The target is a bacterial CMD domain protein. Its binding site is a mostly helical surface in which a short loop and several charged side chains lie beside a hydrophobic patch.

Target sequence: MIADIVDIAPGSELAGVIARRADIMALTQLTHDGALTPETPGGLDHAERAAFACRIARINDDEDFAAHFEAIMATAGASDTTARIADLRFTGGSDARLAALIRHVDLVARTPADATRRDIESLREAGVGEADIVRLSELIAFVSYQIRVAAGLRLLRGLS

The binder is a nanobody, with the starting sequence: QVQLVESGGGLVQSGDSLRLSCTASGRSVFLLPMGWYRQAPGKRRELVADISLTGDTNYADSVKGRFTISRDNTKDTVYLQMNSLKPEDTAVYYCNALDIFTLQDYWGKGTQVTVSS

The predicted pose of the binder on its target:
Amino acid sequence: MIADIVDIAPGSELAGVIARRADIMALTQLTHDGALTPETPGGLDHAERAAFACRIARINDDEDFAAHFEAIMATAGASDTTARIADLRFTGGSDARLAALIRHVDLVARTPADATRRDIESLREAGVGEADIVRLSELIAFVSYQIRVAAGLRLLRGLS
Amino acid sequence: QVQLVESGGGLVQSGDSLRLSCTASGRSVFLLPMGWYRQAPGKRRELVADISLTGDTNYADSVKGRFTISRDNTKDTVYLQMNSLKPEDTAVYYCNALDIFTLQDYWGKGTQVTVSS
Repeated sequence: MIADIVDIAPGSELAGVIARRADIMALTQLTHDGALTPETPGGLDHAERAAFACRIARINDDEDFAAHFEAIMATAGASDTTARIADLRFTGGSDARLAALIRHVDLVARTPADATRRDIESLREAGVGEADIVRLSELIAFVSYQIRVAAGLRLLRGLS
Repeated sequence: QVQLVESGGGLVQSGDSLRLSCTASGRSVFLLPMGWYRQAPGKRRELVADISLTGDTNYADSVKGRFTISRDNTKDTVYLQMNSLKPEDTAVYYCNALDIFTLQDYWGKGTQVTVSS
């Protein structure tokens, strides 16, 4: 997954380094599937998860990851709503739940250090249950982590 | 496991100032938004002030202009400067930290503040 997203040439020295850490790559793939396409999604279905992941990738100016999550979004059942979530200009329209989710994704993806209890209470007030707040936070953390790993791999690729 | 230790409470007279401190230990590498709560006898625990990791603050209306929350992230410590104290400020003051990812709260044991008239 990540080697393809970063476009690491097969047979290169960097591809060999990644292959020697196959244990980490396998765990990364398992965590990806748990974050994006869990068997028990709760109130954040697979299409919404992929749309938020795409949005986070765009917040980070990573169009390779944005394309990856768009493909997952299409498989999960793309809609006008998921396309809007993935568009950074969209802030939720008249849907209070969606607006609160988008606000929280943007806060935590850009400036998590600014977050307080009031931000959590805003989600509750919009009807987002505590389990879904945790699910959203886990998704944001995973996607942000993967983007940072990919940035590091691109740096190493560029030094070769 | 996060442990919070409050200090700086005591008995003071109306109009005095007092500074509370709360030091976090255990998971200090993962700094958390923190706050001060208080509970007077027979009343519910109520928010006094909270502060984000980057210093964004929020205050209860009853303390605005008199209390100031601040933090020193190099010491994992949050302060509550309490000026112009009133008998109504008498309470046990609790430090809180919130993990915004897991929604787990961490609480200190509290420090008593008593303001005599």

Residues are numbered sequentially along each chain, without an antibody numbering scheme. All structures and effects on binding are computed rather than measured.

In the starting model, the nanobody's CDR2 lies against target Ala113 and Asp114, while its Tyr37, Asn96 and Asp105 make polar contacts with target Arg117. Nonpolar CDR3 side chains cover target Val108, Ile120, Ile133 and Val134. Each step mutates the template, meaning the best design so far.

The first step, D56P/T102G, is predicted to destabilize the complex severely. Binder Asp56 sits near the like charge of target Asp114, and binder Thr102 only grazes target Val134, so little direct contact seems at stake. Yet the variant cannot be placed reliably on the target. Proline restricts a backbone and glycine loosens it, so altered loop shape is a possible cause, from either mutation.

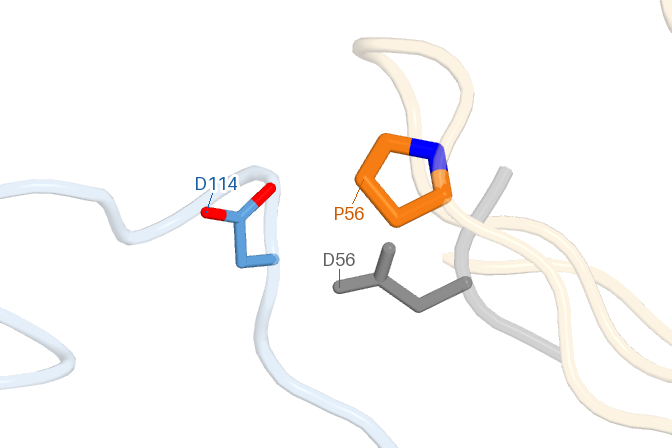
D56P beside target Asp114, with the old side chain in gray, the new one in orange and target residues in blue. The close-ups each come from a single predicted structure, whose polar contacts are dashed; a bond that most other predictions lack is treated as absent in the text.

T54L/L103K is expected to reduce affinity sharply. Leucine cannot keep the hydrogen bond from binder Thr54 to target Asp114, and lysine brings a charge to where binder Leu103 meets target Ile120, Glu130, Ile133 and Val134. Despite the glutamate, these surroundings are largely nonpolar. No dependable binding mode emerges, and either mutation could be responsible.

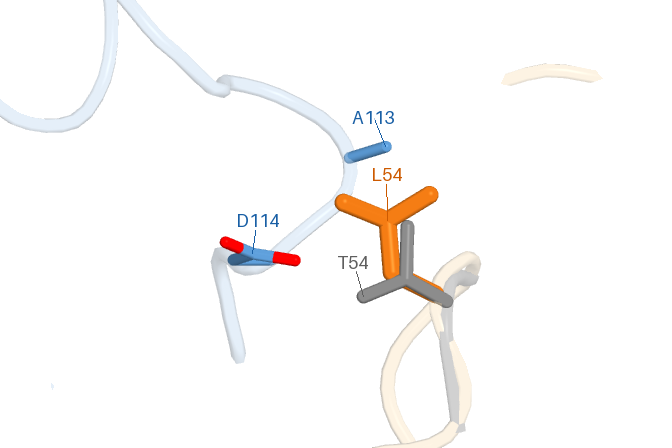
T54L near target Ala113 and Asp114, with the variant superimposed on the template's pose.

For F101L, the predicted effect is negative. Binder Phe101 in CDR3 rests against target Val108 and Ser137. Leucine remains hydrophobic but has a shorter reach and may span this surface less well, although the variant's placement is too uncertain to show it.

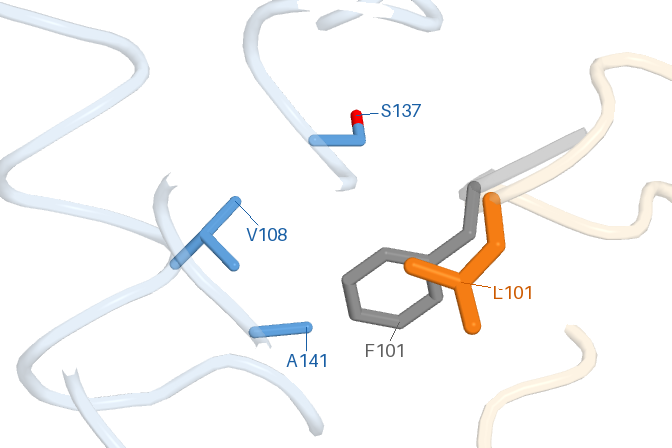
F101L with target Val108, Ser137 and Ala141.

L103V is predicted to be damaging. Valine is shorter than the binder's leucine and branches closer to the backbone, so it plausibly covers less of the patch around target Ile120 and Val134. The variant has no trustworthy orientation, and the starting design remains the template.

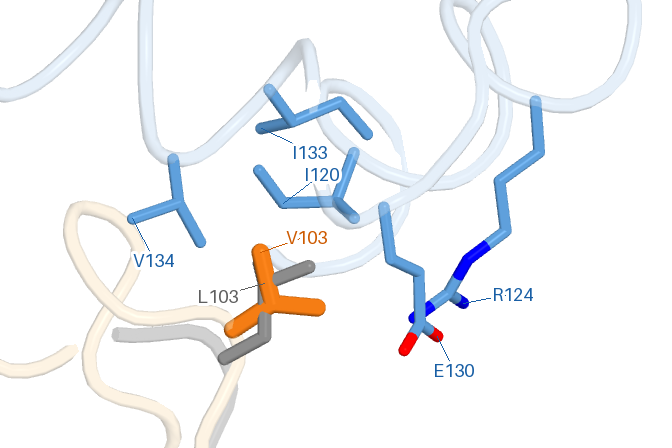
L103V among target Ile120, Arg124, Glu130, Ile133 and Val134.

T54R is predicted to stabilize the complex. Like the threonine before it, binder Arg54 touches target Ala113 and shares a main-chain hydrogen bond with it. The arginine also lies along target Asp114, replacing the former hydrogen bond to that residue with a salt bridge. Pairing the acid while preserving the backbone contact probably accounts for the gain, and T54R enters the template.

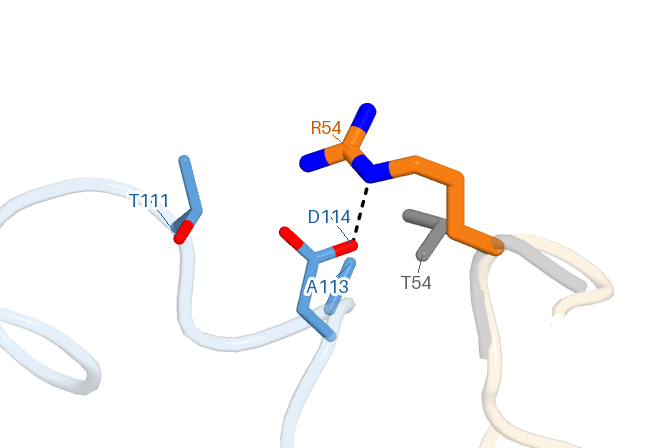
T54R with target Thr111, Ala113 and Asp114.

The pair F101M/L103V is expected to enhance affinity. Binder Met101 retains the contacts with target Val108 and Ser137, and its backbone now forms a hydrogen bond to Ser137. Binder Val103 still meets target Glu130 and Ile133 but gives up Ile120 and Val134. Since L103V alone is unfavorable in the starting design, the flexible methionine may compensate by letting CDR3 settle differently, though Arg54 is now present too. Both mutations are carried forward.

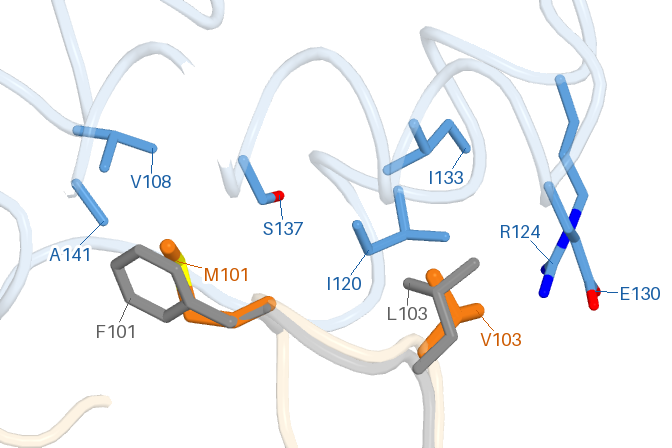
F101M/L103V with target residues including Val108, Ile120, Glu130, Ile133 and Ser137.

D50S/S52T has a strongly negative predicted effect. In the template's CDR2, Asp50 forms a salt bridge with target Arg118, and Ser52 lies against target Asp114. Neither replacement holds a lasting contact, the nanobody shifts position, and its Asn58 parts from Arg118. The lost charge, the added methyl group at position 52, or both may dislodge the loop.

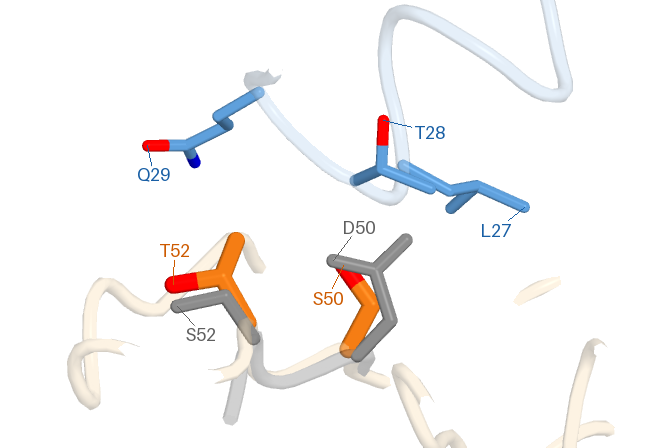
D50S/S52T with target Leu27, Thr28 and Gln29, the template being superimposed on the new pose.

L53M is predicted to be advantageous and joins the template. At this CDR2 position, both leucine and methionine touch target Ala113 and make a main-chain hydrogen bond with it, so the local contacts do not explain the gain. Farther away, binder Leu98 now reaches target Ile120, which may reflect a small adjustment in fit.

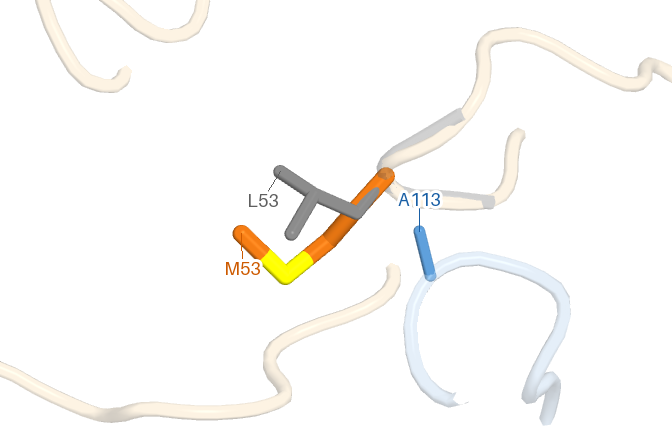
L53M next to target Ala113.

With I100M, affinity is expected to fall steeply. Methionine meets the same target residues as binder Ile100, namely Ala115, Thr116 and Ile120. The losses are elsewhere in CDR3, where Leu98 leaves target Ile120 and the Met101 backbone loses its hydrogen bond to target Ser137. The stiffer, β-branched isoleucine may brace the loop for its neighbors.

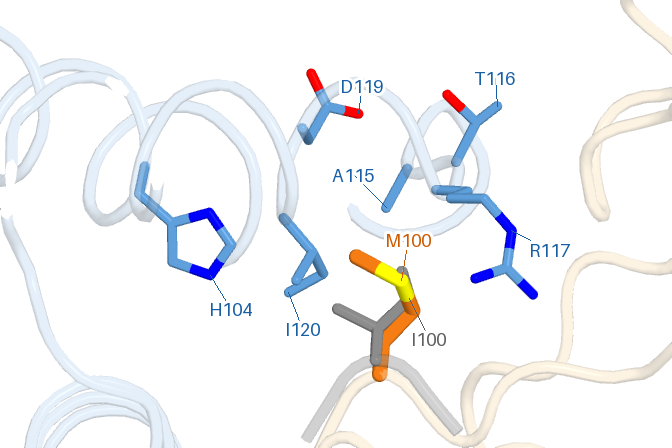
I100M with target residues including Ala115, Thr116 and Ile120.

The reversion M101F is predicted to destabilize the complex. Phenylalanine keeps the contacts with target Val108 and Ser137, including the backbone hydrogen bond, so that bond cannot by itself explain the preference. The comparison isolates a benefit of methionine in this template, perhaps from a finer match of shape, and Met101 stays.

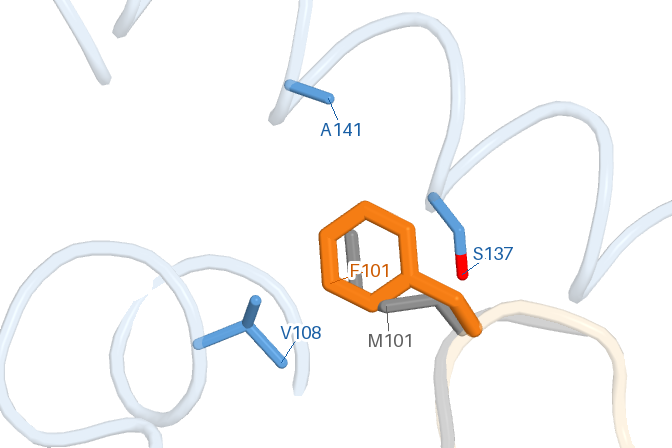
M101F beside target Val108, Ser137 and Ala141.

D50S alone is predicted to be highly damaging. Serine cannot replace the salt bridge from binder Asp50 to target Arg118, and the variant finds no well-defined position. Because binder Ser52 is intact here, losing the aspartate is enough to do harm, which suggests that this charge pair is an anchor.

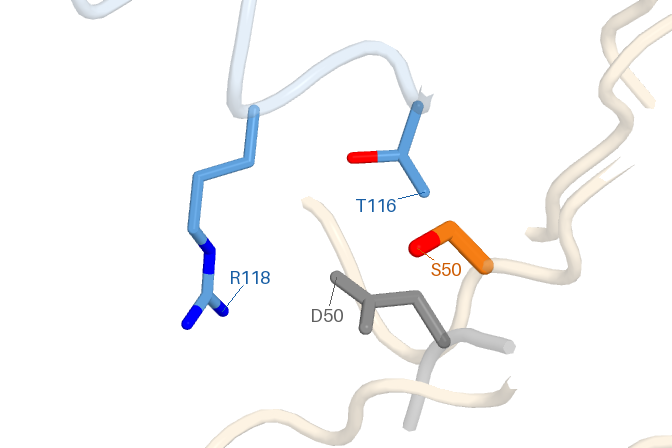
D50S near target Thr116 and Arg118.

P33T/R54A is expected to reduce affinity greatly. Binder Pro33 in CDR1 fits against target Ala115 and Thr116, while binder Arg54 pairs with target Asp114. The step removes a rigid ring and a complementary charge together, leaving the modelled arrangement uncertain and their separate costs unknown.

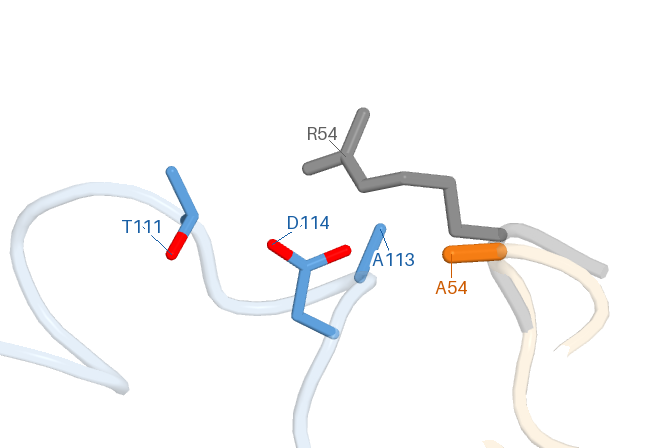
R54A with target Thr111, Ala113 and Asp114.

The predicted effect of N96Q is negative. Binder Asn96 forms a hydrogen bond to target Arg117, whereas glutamine only brushes it. Binder Tyr37 also loses its bond to Arg117, and binder Phe30 separates from target Pro112. The amide group is unchanged, so the extra methylene probably upsets the spacing around the arginine.

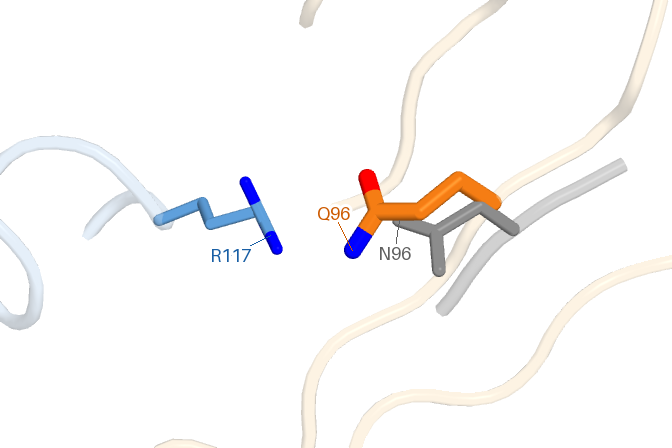
N96Q facing target Arg117.

R54Y/N96D is predicted to destabilize the complex markedly. Tyrosine gives up the binder's salt bridge to target Asp114. Aspartate at binder position 96 might seem suited to target Arg117, but binder Asp105 already pairs with that residue, and another acid could crowd the site with negative charge. Without a credible model of the complex, neither explanation can be singled out.

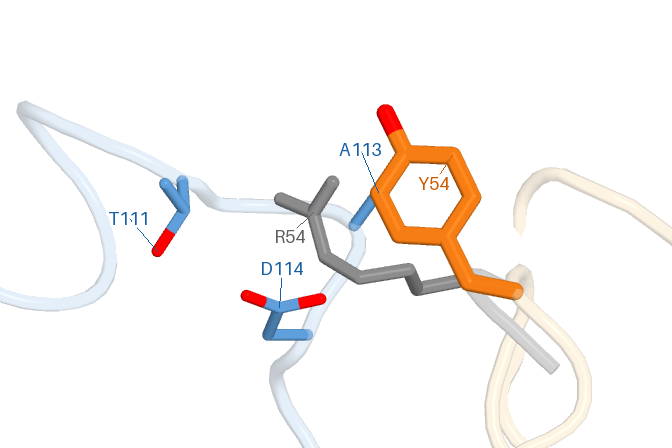
R54Y near target Thr111, Ala113 and Asp114.

A large loss of affinity is expected from L98E. Binder Leu98 lies against target Arg117 and Ile120. Glutamate could in principle attract the arginine, but it would have to shed water beside the isoleucine and offers less nonpolar surface. Those costs may dominate, although the variant's binding geometry is unresolved.

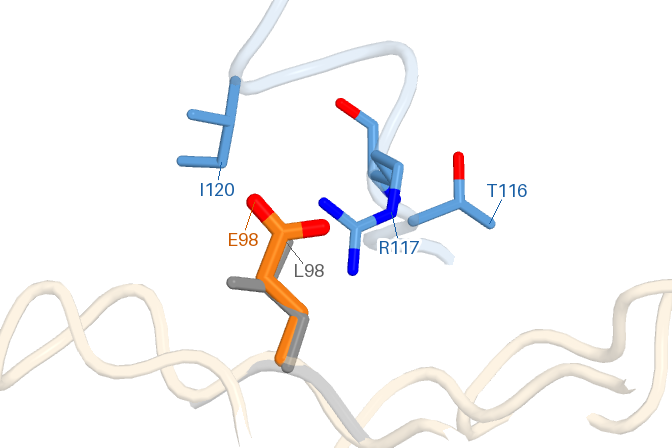
L98E with target Thr116, Arg117 and Ile120, the variant being overlaid on the template's pose.

L31F/D50S is predicted to be very damaging. Binder Leu31 in CDR1 contacts target Val108 and Pro112, and no reliable structure shows whether a ring fits there. D50S removes the charge pairing with target Arg118 and is already strongly unfavorable alone, so this step says little about phenylalanine.

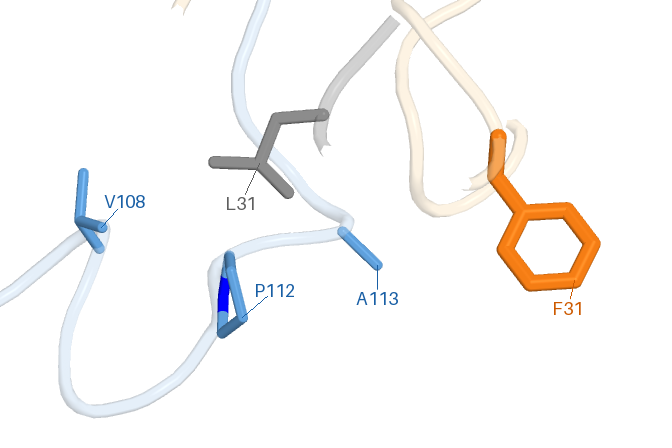
L31F near target Val108, Pro112 and Ala113, with the variant overlaid on the template's pose.

For S52Y, the predicted effect is strongly negative. The small binder Ser52 tucks against target Asp114 and forms a hydrogen bond to the backbone of target Ala113. Tyrosine carries its hydroxyl much farther out, on a ring that probably has no room here. The variant cannot be positioned with confidence.

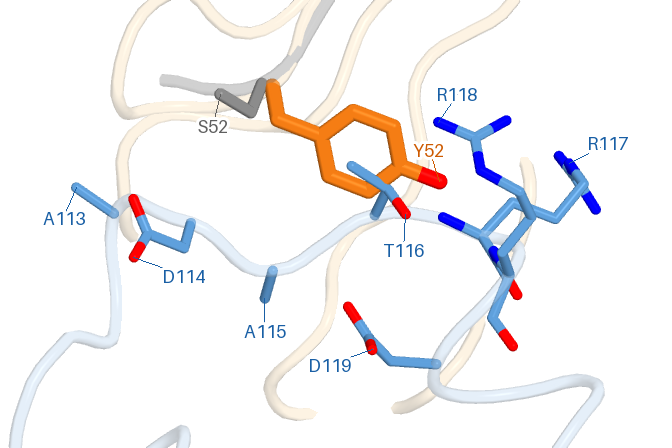
S52Y along target Ala113 to Asp119, with the variant placed in the template's pose.

S52R is expected to reduce affinity drastically. A positive charge near target Asp114 is favorable at binder position 54, yet here it yields no convincing binding mode. As with tyrosine, bulk and the loss of serine's close hydrogen bond are the likely obstacles, and the template keeps Ser52.

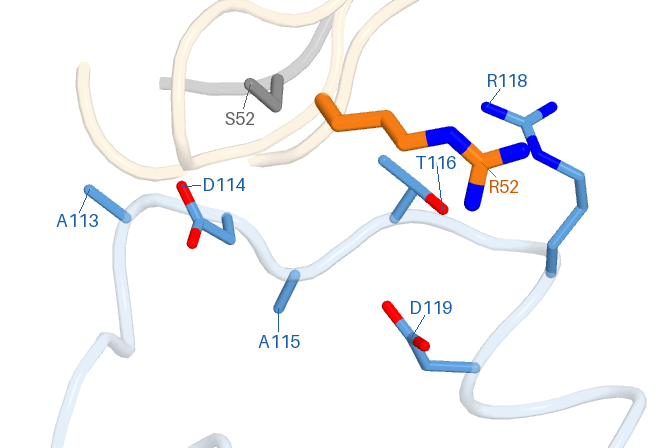
S52R near target Ala113, Asp114 and Arg118, with the variant placed in the template's pose.

The best design overall carries L53M/T54R/F101M/L103V and is predicted to form a much more stable complex than the starting nanobody.

Its sequence is: QVQLVESGGGLVQSGDSLRLSCTASGRSVFLLPMGWYRQAPGKRRELVADISMRGDTNYADSVKGRFTISRDNTKDTVYLQMNSLKPEDTAVYYCNALDIMTVQDYWGKGTQVTVSS

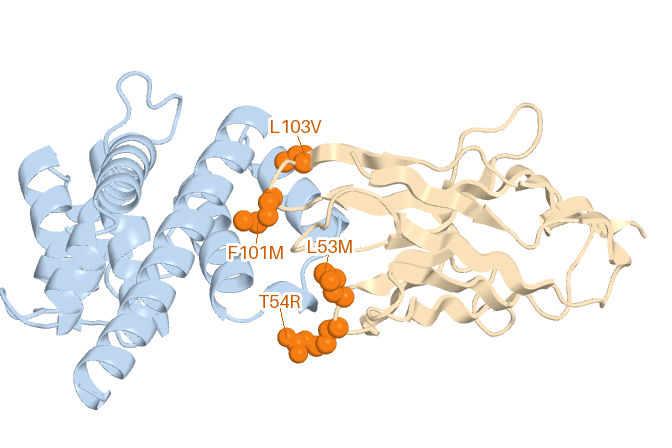
The whole final complex, with the target in pale blue, the binder in pale orange and the side chains that differ from the start as orange spheres.

The predictions favor a binder that gives the target's central charges well-placed partners: Arg54 for target Asp114, Asp50 for target Arg118, and Tyr37, Asn96 and Asp105 for target Arg117. In CDR2, they favor a small serine at position 52, with Met53 and Arg54 bonding through their backbones to target Ala113. In CDR3, they favor nonpolar side chains of particular shapes: Leu98 and the branched Ile100 against target Ile120, and Met101 across target Val108 and Ser137. Binder Val103 is accepted in this combination, with no evidence that it helps alone.

The changes to avoid in the binder are bulk at position 52, loss of the acid at 50, an acid at 98, a longer amide at 96 and methionine at 100. A complementary charge is predicted to help only where the side chain carrying it also suits the local packing.